Side-chain swaps in a minibinder against a Chloroflexota DUF3303 domain-containing protein

The binder covers an exposed strand of the target, the loop that follows it and one face of the neighbouring helix. The target is a DUF3303 domain-containing protein from a Chloroflexota bacterium, possibly a single domain of it, and the binder has 63 residues.

Target sequence: MLNLVFRYQNETQANAEFKRQVEYLKEGPGIEVVRAEWRNADDGLWGFAVQGTGSEGNTVCGFAGVRGNTLTILVVDGPPDPSVEELFGALVERTLQ

Starting binder sequence: MVEVEAQIDANRTITAEAELDDGEGLYDAEIVYVDESKGKTETVNPYEITLNEFIAILKELAQ

Predicted structure:
Amino acid sequence: MLNLVFRYQNETQANAEFKRQVEYLKEGPGIEVVRAEWRNADDGLWGFAVQGTGSEGNTVCGFAGVRGNTLTILVVDGPPDPSVEELFGALVERTLQ
Amino acid sequence: MVEVEAQIDANRTITAEAELDDGEGLYDAEIVYVDESKGKTETVNPYEITLNEFIAILKELAQ
């Protein structure tokens, strides 16, 4: 599990990288994507979440979110067990707050 | 410049700083990995890399 917080100098830089990360998640290299969805919060956070299966049958989840000059990246990789997706969902909800 | 922070677990932290180029790349990156349970600090200075390559390095360190 990896929770990265990137602080840029301005919103333009953060938004530019967010857009690239969303495109990366949509492509899902090395992942068979099962679910992809936009997640937004009332305070202007934009987020994109992907859940899928890795080449070894592992559960792989990824999230990119942008708020102001801050970009958040979540990566969860675990066994093919529903608890992995549940953990990812909880982490995304925490970021949305 | 971009600053990065990640907490892997109670004892392991990654911090990083890098400069942005005009495109999507990072340069002059410094990544610091700390494992407080072992009293270890490791520093990685990748040359010029993409953000996705940077994230891949962080994932490897977090294993």
């Amino acid at each position: 599990m990896l929770n990265l917080v990137f602080r840029y100098q301005n919103e333009t830089q953060a938004n530019a990288e967010f857009k690239r990360q969303v495109e990366y998640l949509k492509e899902g290299p090395g992942i068979e994507v099962v679910r992809a969805e936009w997640r937004n919060a009332d305070d202007g956070l934009w987020g994109f979440a992907v859940q899928g299966t890795g080449s070894e049958g592992n559960t792989v989840c990824g999230f990119a979110g942008v708020r102001g000059n801050t970009l958040t990246i979540l990566v969860v990789d675990g066994p093919p067990d529903p608890s992995v997706e549940e953990l990812f969902g909880a982490l995304v909800e925490r970021t949305l707050q | 410049m971009v600053e990065v922070e990640a907490q892997i677990d109670a004892n392991r932290t990654i911090t990083a700083e890098a400069e942005l180029d005009d495109g999507e790349g990072l340069y002059d990156a410094e990544i610091v990995y700390v494992d407080e349970s072992k009293g270890k600090t490791e520093t990685v200075n990748p040359y010029e890399i993409t953000l996705n390559e940077f994230i891949a390095i962080l994932k490897e360190l977090a294993q």

The target's strand offers backbone hydrogen bonds at Val5 and Arg7 and hydrophobic side chains at Leu2, Leu4 and Phe6, with Ile73 and Val75 nearby. Tyr8 and Gln9 lie in the loop, and the helix presents Gln13, Glu17, Arg20, Gln21 and Tyr24. The binder's first strand pairs with the target's strand, while its helix lies across the hydrophobic side chains. All structures, and the effect of every swap, are inferred from computer predictions rather than measured. Each trial starts from the best design so far and is compared with it.

Trial 1. The swap L58F is predicted to bind much worse. Leu58, in the binder's helix, packs against the target's Leu4, whereas the variant cannot be placed on the target with confidence. Phenylalanine keeps the hydrophobic character but is larger and more rigid; without reliable contacts, why it does poorly in this sequence stays open.

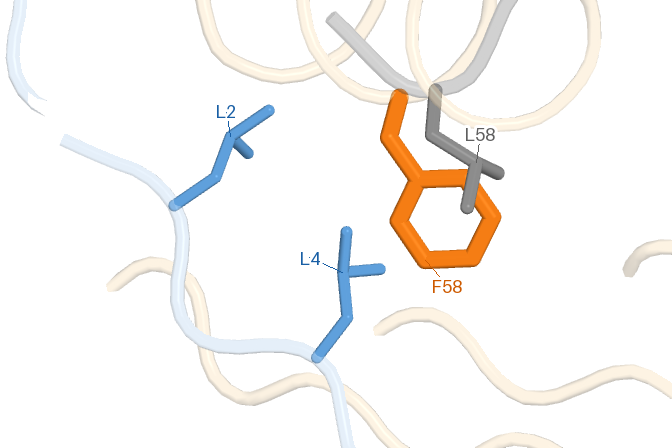
The L58F swap beside the target's Leu2 and Leu4, with the old side chain in gray, the new one in orange and target residues in blue. Each close-up shows one of several predicted models, with close polar atoms joined by dashes; the discussion ignores those that don't recur across predictions.

Trial 2. With N52H and I55F together, predicted binding is worse. In the binder's helix, Asn52 hydrogen-bonds to the target's Gln21 and rests on its Tyr24, while Ile55 packs against its Leu4. The variant's position is uncertain. Either new ring might fit its site poorly, but their effects cannot be separated.

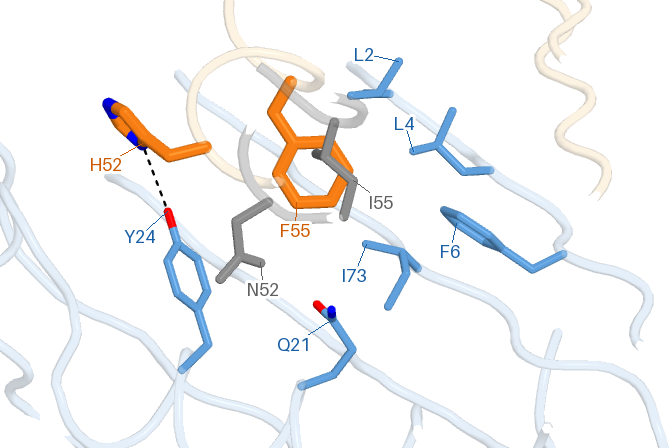
The N52H and I55F swaps with the target's Leu2, Leu4, Phe6, Gln21, Tyr24 and Ile73.

Trial 3. Combining I55Q and L58Q gives a design predicted to bind far worse. Both original binder residues cover the target's Leu4, and no reliable arrangement emerges without them. Two polar amides would plausibly make poor partners for a leucine, which offers them no side-chain hydrogen bonds.

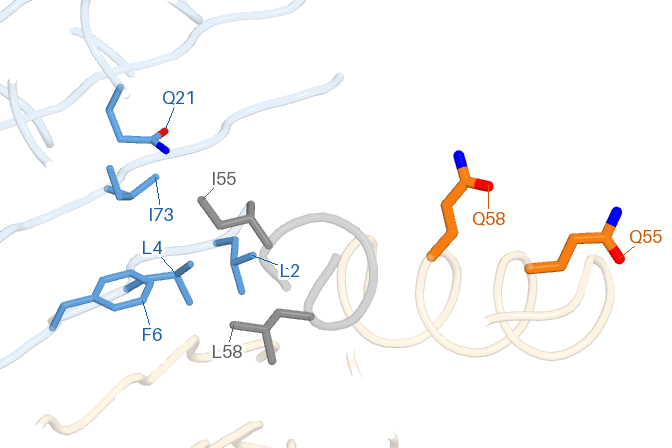
The I55Q and L58Q swaps, laid onto the earlier design's pose, with the target's Leu2, Leu4, Phe6, Gln21 and Ile73.

Trial 4. F54Y with I55K is expected to bind much worse. The binder's Phe54 lies against the target's Phe6 and its Ile55 against the target's Leu4, but the new complex is too uncertain to read. The swaps bring a hydroxyl and a positive charge to a hydrophobic patch, and either could be costly to bury.

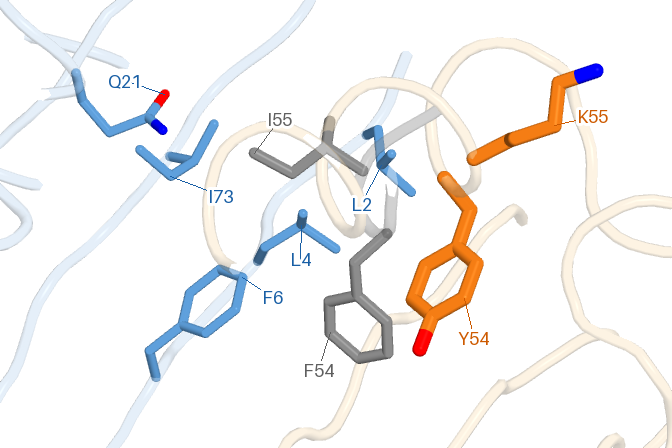
The F54Y and I55K swaps, laid onto the earlier design's pose, with the target's Leu2, Leu4, Phe6, Gln21 and Ile73.

Trial 5. E5M, on its own, is predicted to bind worse. Glu5, in the binder's first strand, forms a backbone hydrogen bond with the target's Val5, and the variant has no dependable placement. Methionine could make the same bond, so the old contact does not explain the loss, although removal of the negative charge may matter.

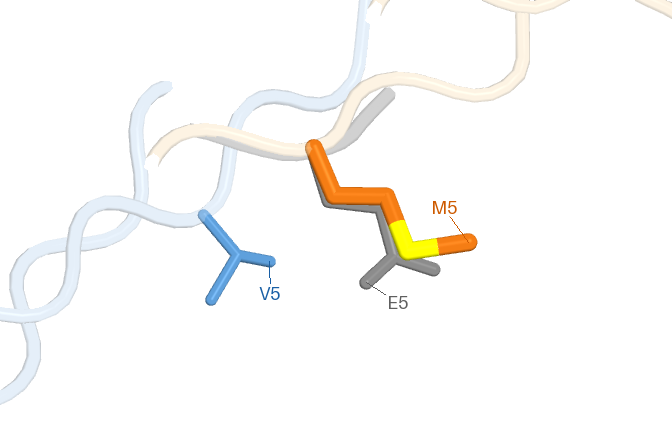
The E5M swap next to the target's Val5.

Trial 6. For L58W plus A62D, the prediction is far worse binding. The binder's Leu58 sits on the target's Leu4, and its Ala62, near the end of the helix, just grazes the target's Leu2. New contacts cannot be assigned. Tryptophan may be too bulky, or aspartate unwelcome beside a leucine.

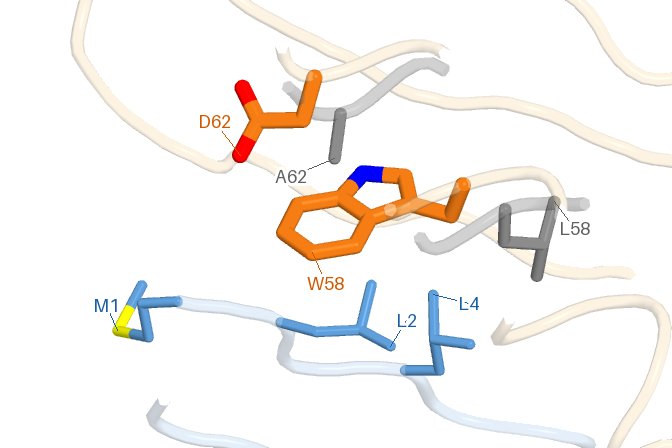
The L58W and A62D swaps with the target's Met1, Leu2 and Leu4.

Trial 7. A62F yields a variant predicted to bind worse. A larger hydrophobic side chain could in principle extend the binder's faint contact with the target's Leu2, but the modelled complex is unreliable. With the previous trial, this tentatively suggests that a small residue suits the helix end.

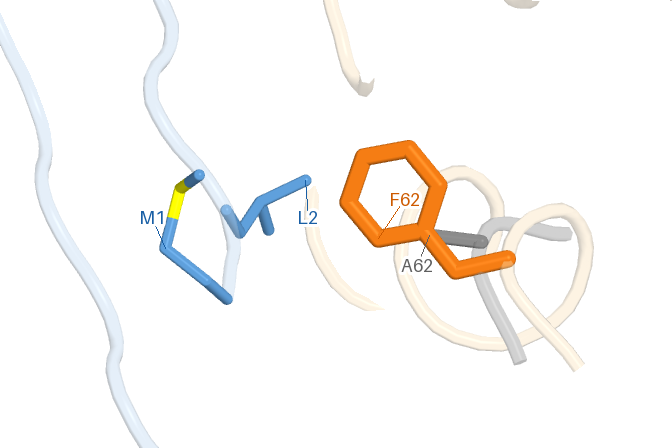
The A62F swap near the target's Met1 and Leu2.

Trial 8. The pair E24R and F54Y is predicted to bind much worse. Glu24, in the binder's third strand, lies against the target's Arg20, and the binder's Phe54 against the target's Phe6. The variant finds no clear position. Arginine would set like charges side by side, but F54Y also appears in trial 4 and may share the responsibility.

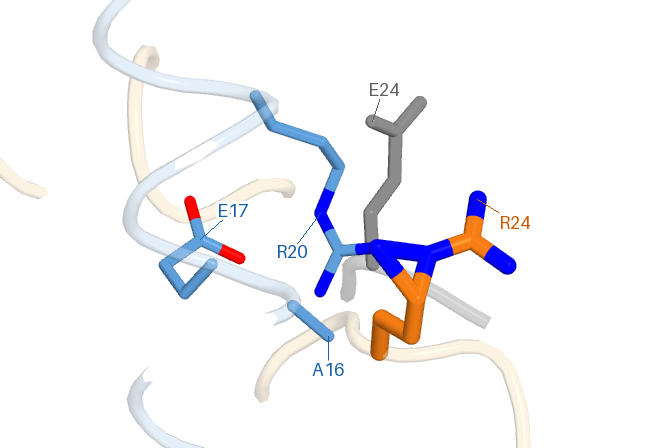
The E24R swap with the target's Ala16, Glu17 and Arg20.

Trial 9. When E3M accompanies L58F, predicted binding is far worse. The binder's Glu3 pairs through its backbone with the target's Arg7, and its Leu58 covers the target's Leu4; neither contact can be followed in the uncertain new complex. Since L58F alone does as poorly in this background, little can be learned about methionine.

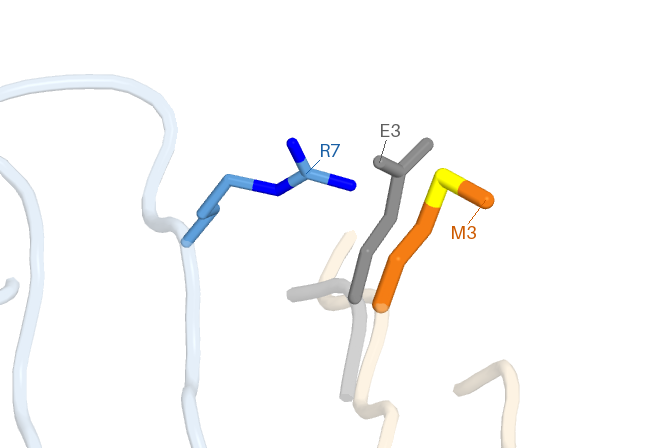
The E3M swap beside the target's Arg7.

Trial 10. E5R together with L58G is expected to bind worse. The binder's Glu5 pairs with the backbone of the target's Val5 and its Leu58 packs on the target's Leu4, while the variant's placement is doubtful. Reversing a charge near the target's Arg7 could be unfavorable, as could glycine, which removes hydrophobic cover and tends to loosen helices.

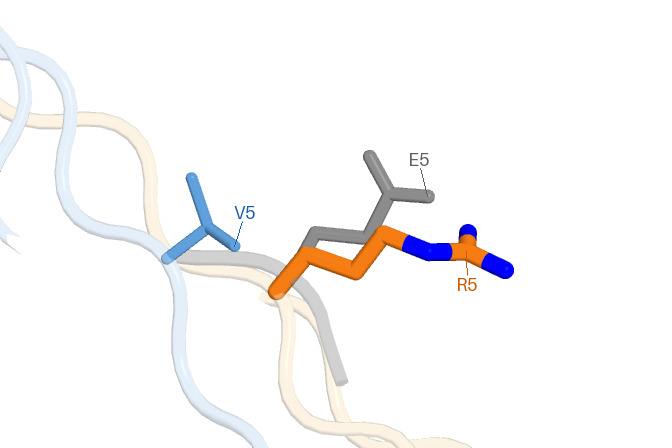
The E5R swap next to the target's Val5.

Trial 11. E24G is predicted to bind far better. Where the binder's Glu24 packs against the target's Arg20, glycine only brushes that residue and Glu17. Less contact thus accompanies a large gain. Removing the side chain may relieve crowding or repulsion from the target's Glu17, or let the binder's backbone settle more easily, though the contacts do not decide among these. This variant becomes the best design so far.

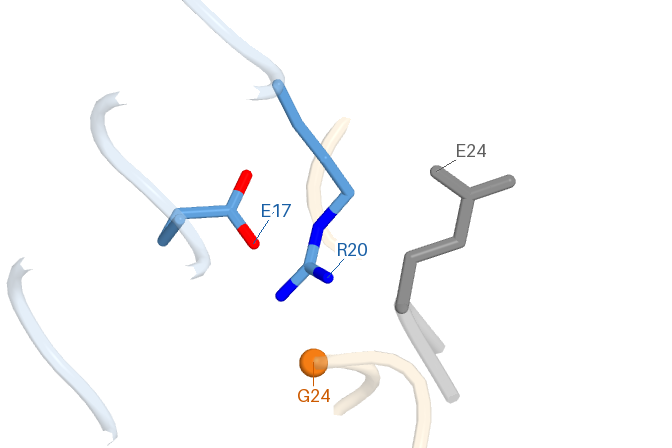
The E24G swap with the target's Glu17 and Arg20.

Trial 12. With V2I and I55L, the design is predicted to bind much worse. Val2, in the binder's first strand, packs against the target's Phe6 and Tyr8, and the binder's Ile55 lies by the target's Leu4. The variant has no trustworthy arrangement. Both swaps remain hydrophobic, which suggests that exact shape matters at one or both positions.

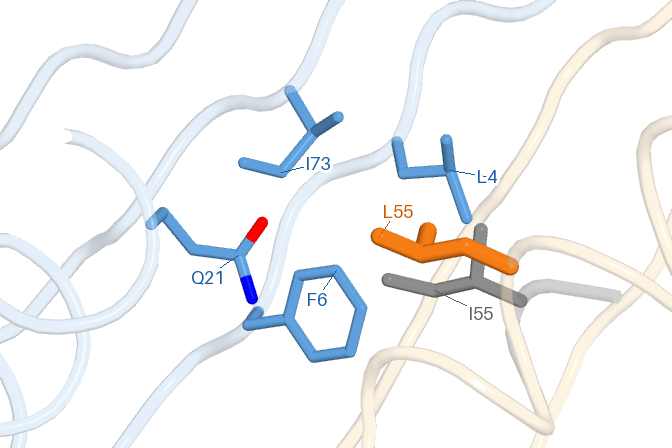
The I55L swap with the target's Leu4, Phe6, Gln21 and Ile73.

Trial 13. M1L combined with L20E leads to far worse predicted binding. The binder's Met1 touches the target's Gln9 and hydrogen-bonds to it through the backbone, while Leu20, in the binder's second strand, packs on the target's Tyr8 and Gln13. The new contacts are undetermined. Replacing hydrophobic cover for a tyrosine ring with a charge is a plausible cause, but M1L is not tested separately.

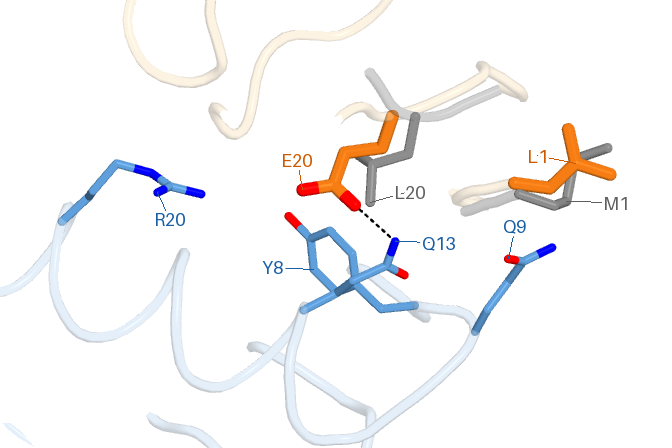
The M1L and L20E swaps with the target's Tyr8, Gln9, Gln13 and Arg20.

Trial 14. A6S with N52Q is predicted to bind better. In the best design so far, the binder's Ala6 only skims the target's Asn3 and Leu4, and its Asn52 scarcely reaches the target's Gln21. Ser6 now hydrogen-bonds to the backbone of Asn3, and Gln52 hydrogen-bonds to Gln21 and Tyr24 while packing on the tyrosine. The added hydroxyl and the longer amide side chain both appear to reach polar partners, so neither alone gets the credit. Both swaps are carried forward with E24G.

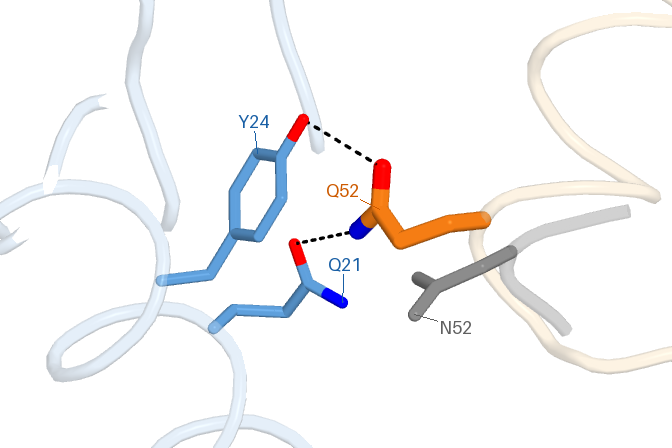
The N52Q swap with the target's Gln21 and Tyr24.

Trial 15. The swaps L26I and L58F give a design predicted to bind better. Position 26, in the binder's third strand, has no lasting target contact before or after. Phe58 spans the target's Leu2 and Leu4, where leucine covers only Leu4. Elsewhere, the binder's Val4 gains packing on the target's Leu4, and its Glu5 gains a salt bridge with the target's Arg7. The binder's Leu20 loses contact with Gln13, and its Gln52 loses the hydrogen bond to Tyr24. The contrast with trials 1 and 9 suggests that phenylalanine depends on context, supplied by L26I, the earlier swaps or both. The pair joins the best design so far.

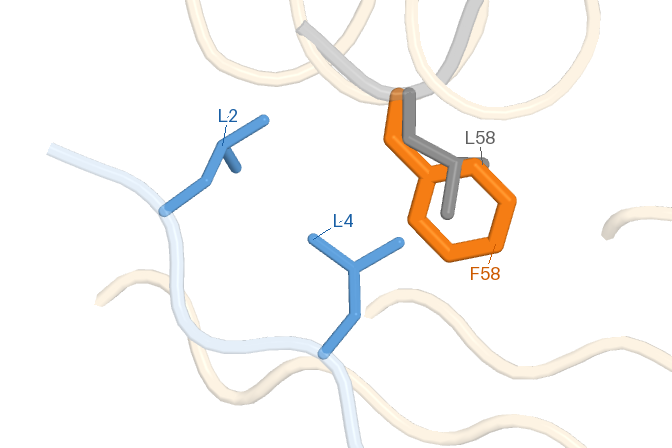
The L58F swap beside the target's Leu2 and Leu4.

Trial 16. After the single swap G23E, predicted binding is worse. This binder loop position keeps its backbone hydrogen bond to the target's Arg20, and the binder's Gln52 even regains its bond to the target's Tyr24. The contacts therefore do not explain the result; the loop may favor a backbone shape that glycine adopts more readily.

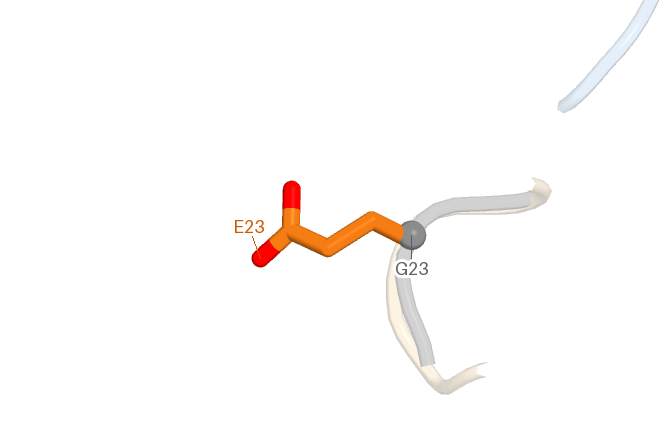
The G23E swap, with no target residue close enough to be drawn.

Trial 17. S6R and K59R together are expected to bind far worse. The binder's Ser6 hydrogen-bonds to the backbone of the target's Asn3 and packs on its Leu4, while Lys59, in the binder's helix, lies against the target's Leu2 and Val75. The variant cannot be positioned reliably. Arginine may overfill a site that accepts alanine and serine, although K59R could contribute despite preserving the charge.

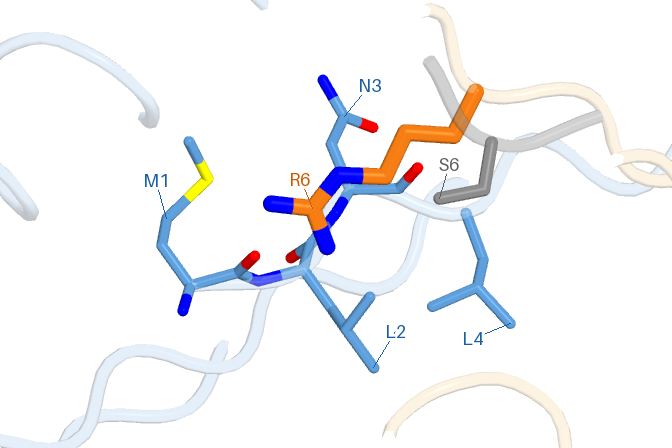
The S6R swap, laid onto the earlier design's pose, with the target's Met1, Leu2, Asn3 and Leu4.

Trial 18. E3D paired with I55Q is predicted to bind much worse. The binder's Asp3 retains the backbone hydrogen bond to the target's Arg7. Its Gln55 packs on the target's Leu4, whereas Ile55 lightly touches the target's Leu2, Leu4, Phe6 and Ile73. Meanwhile the binder's Val4 loses contact with Leu4, and its Gln52 no longer bonds to Gln21. A polar group in this hydrophobic patch may disturb its neighbours, or aspartate, a poor strand former, may weaken the pairing.

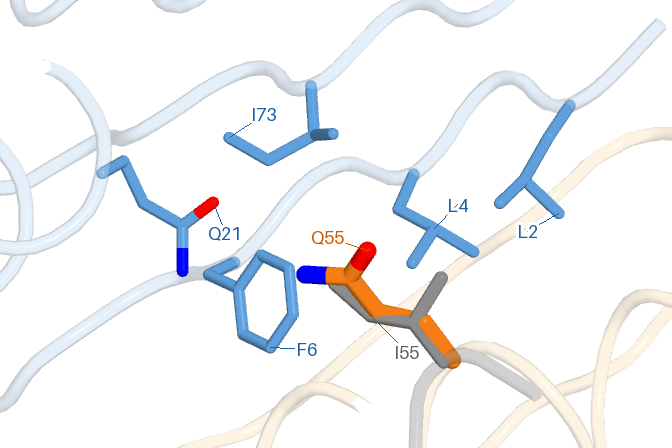
The I55Q swap with the target's Leu2, Leu4, Phe6, Gln21 and Ile73.

The best design overall is that of trial 15, carrying A6S, E24G, L26I, N52Q and L58F. It is predicted to bind far better than the starting design, and its interface is modelled with confidence.

Final binder sequence: MVEVESQIDANRTITAEAELDDGGGIYDAEIVYVDESKGKTETVNPYEITLQEFIAIFKELAQ

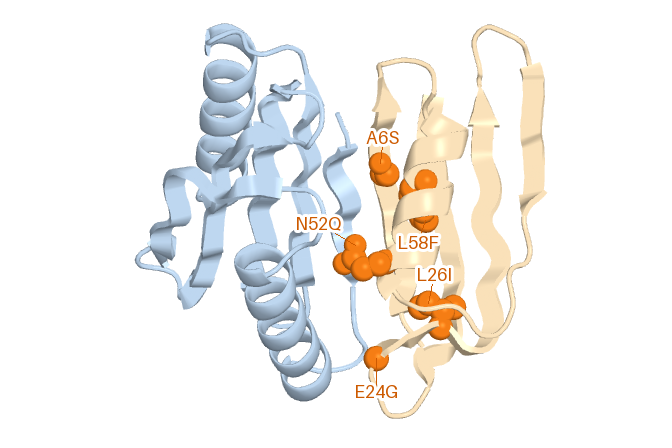
The whole final complex, with the target in pale blue, the binder in pale orange and side chains that differ from the start as orange spheres.

The predictions favor a binder that pairs with the target's exposed strand and covers the hydrophobic side chains along it. The binder's Glu3 and Glu5 make backbone hydrogen bonds to the target's Arg7 and Val5, Glu5 adds a salt bridge to Arg7, and a small polar residue at binder position 6 reaches the backbone of Asn3. The target's Leu2, Leu4, Phe6 and Tyr8 are best met by closely fitting hydrophobic residues: the binder's Val2, Val4, Leu20, Leu51, Phe54 and, in the final background, Phe58. The binder's Lys59 extends this cover to the target's Val75. Isoleucine is favored at binder position 55 despite its light contacts, since every variant replacing it is predicted to bind worse, though always with a second swap present.

Against the target's helix, the predictions favor glycine at binder positions 23 and 24, near Arg20, and glutamine at position 52, facing Gln21 and Tyr24. They argue against polar or charged replacements on the hydrophobic patch, bulky side chains at binder positions 6 and 62, and loss of the acid at position 5, with the caution that much of this evidence comes from paired swaps and uncertain complexes.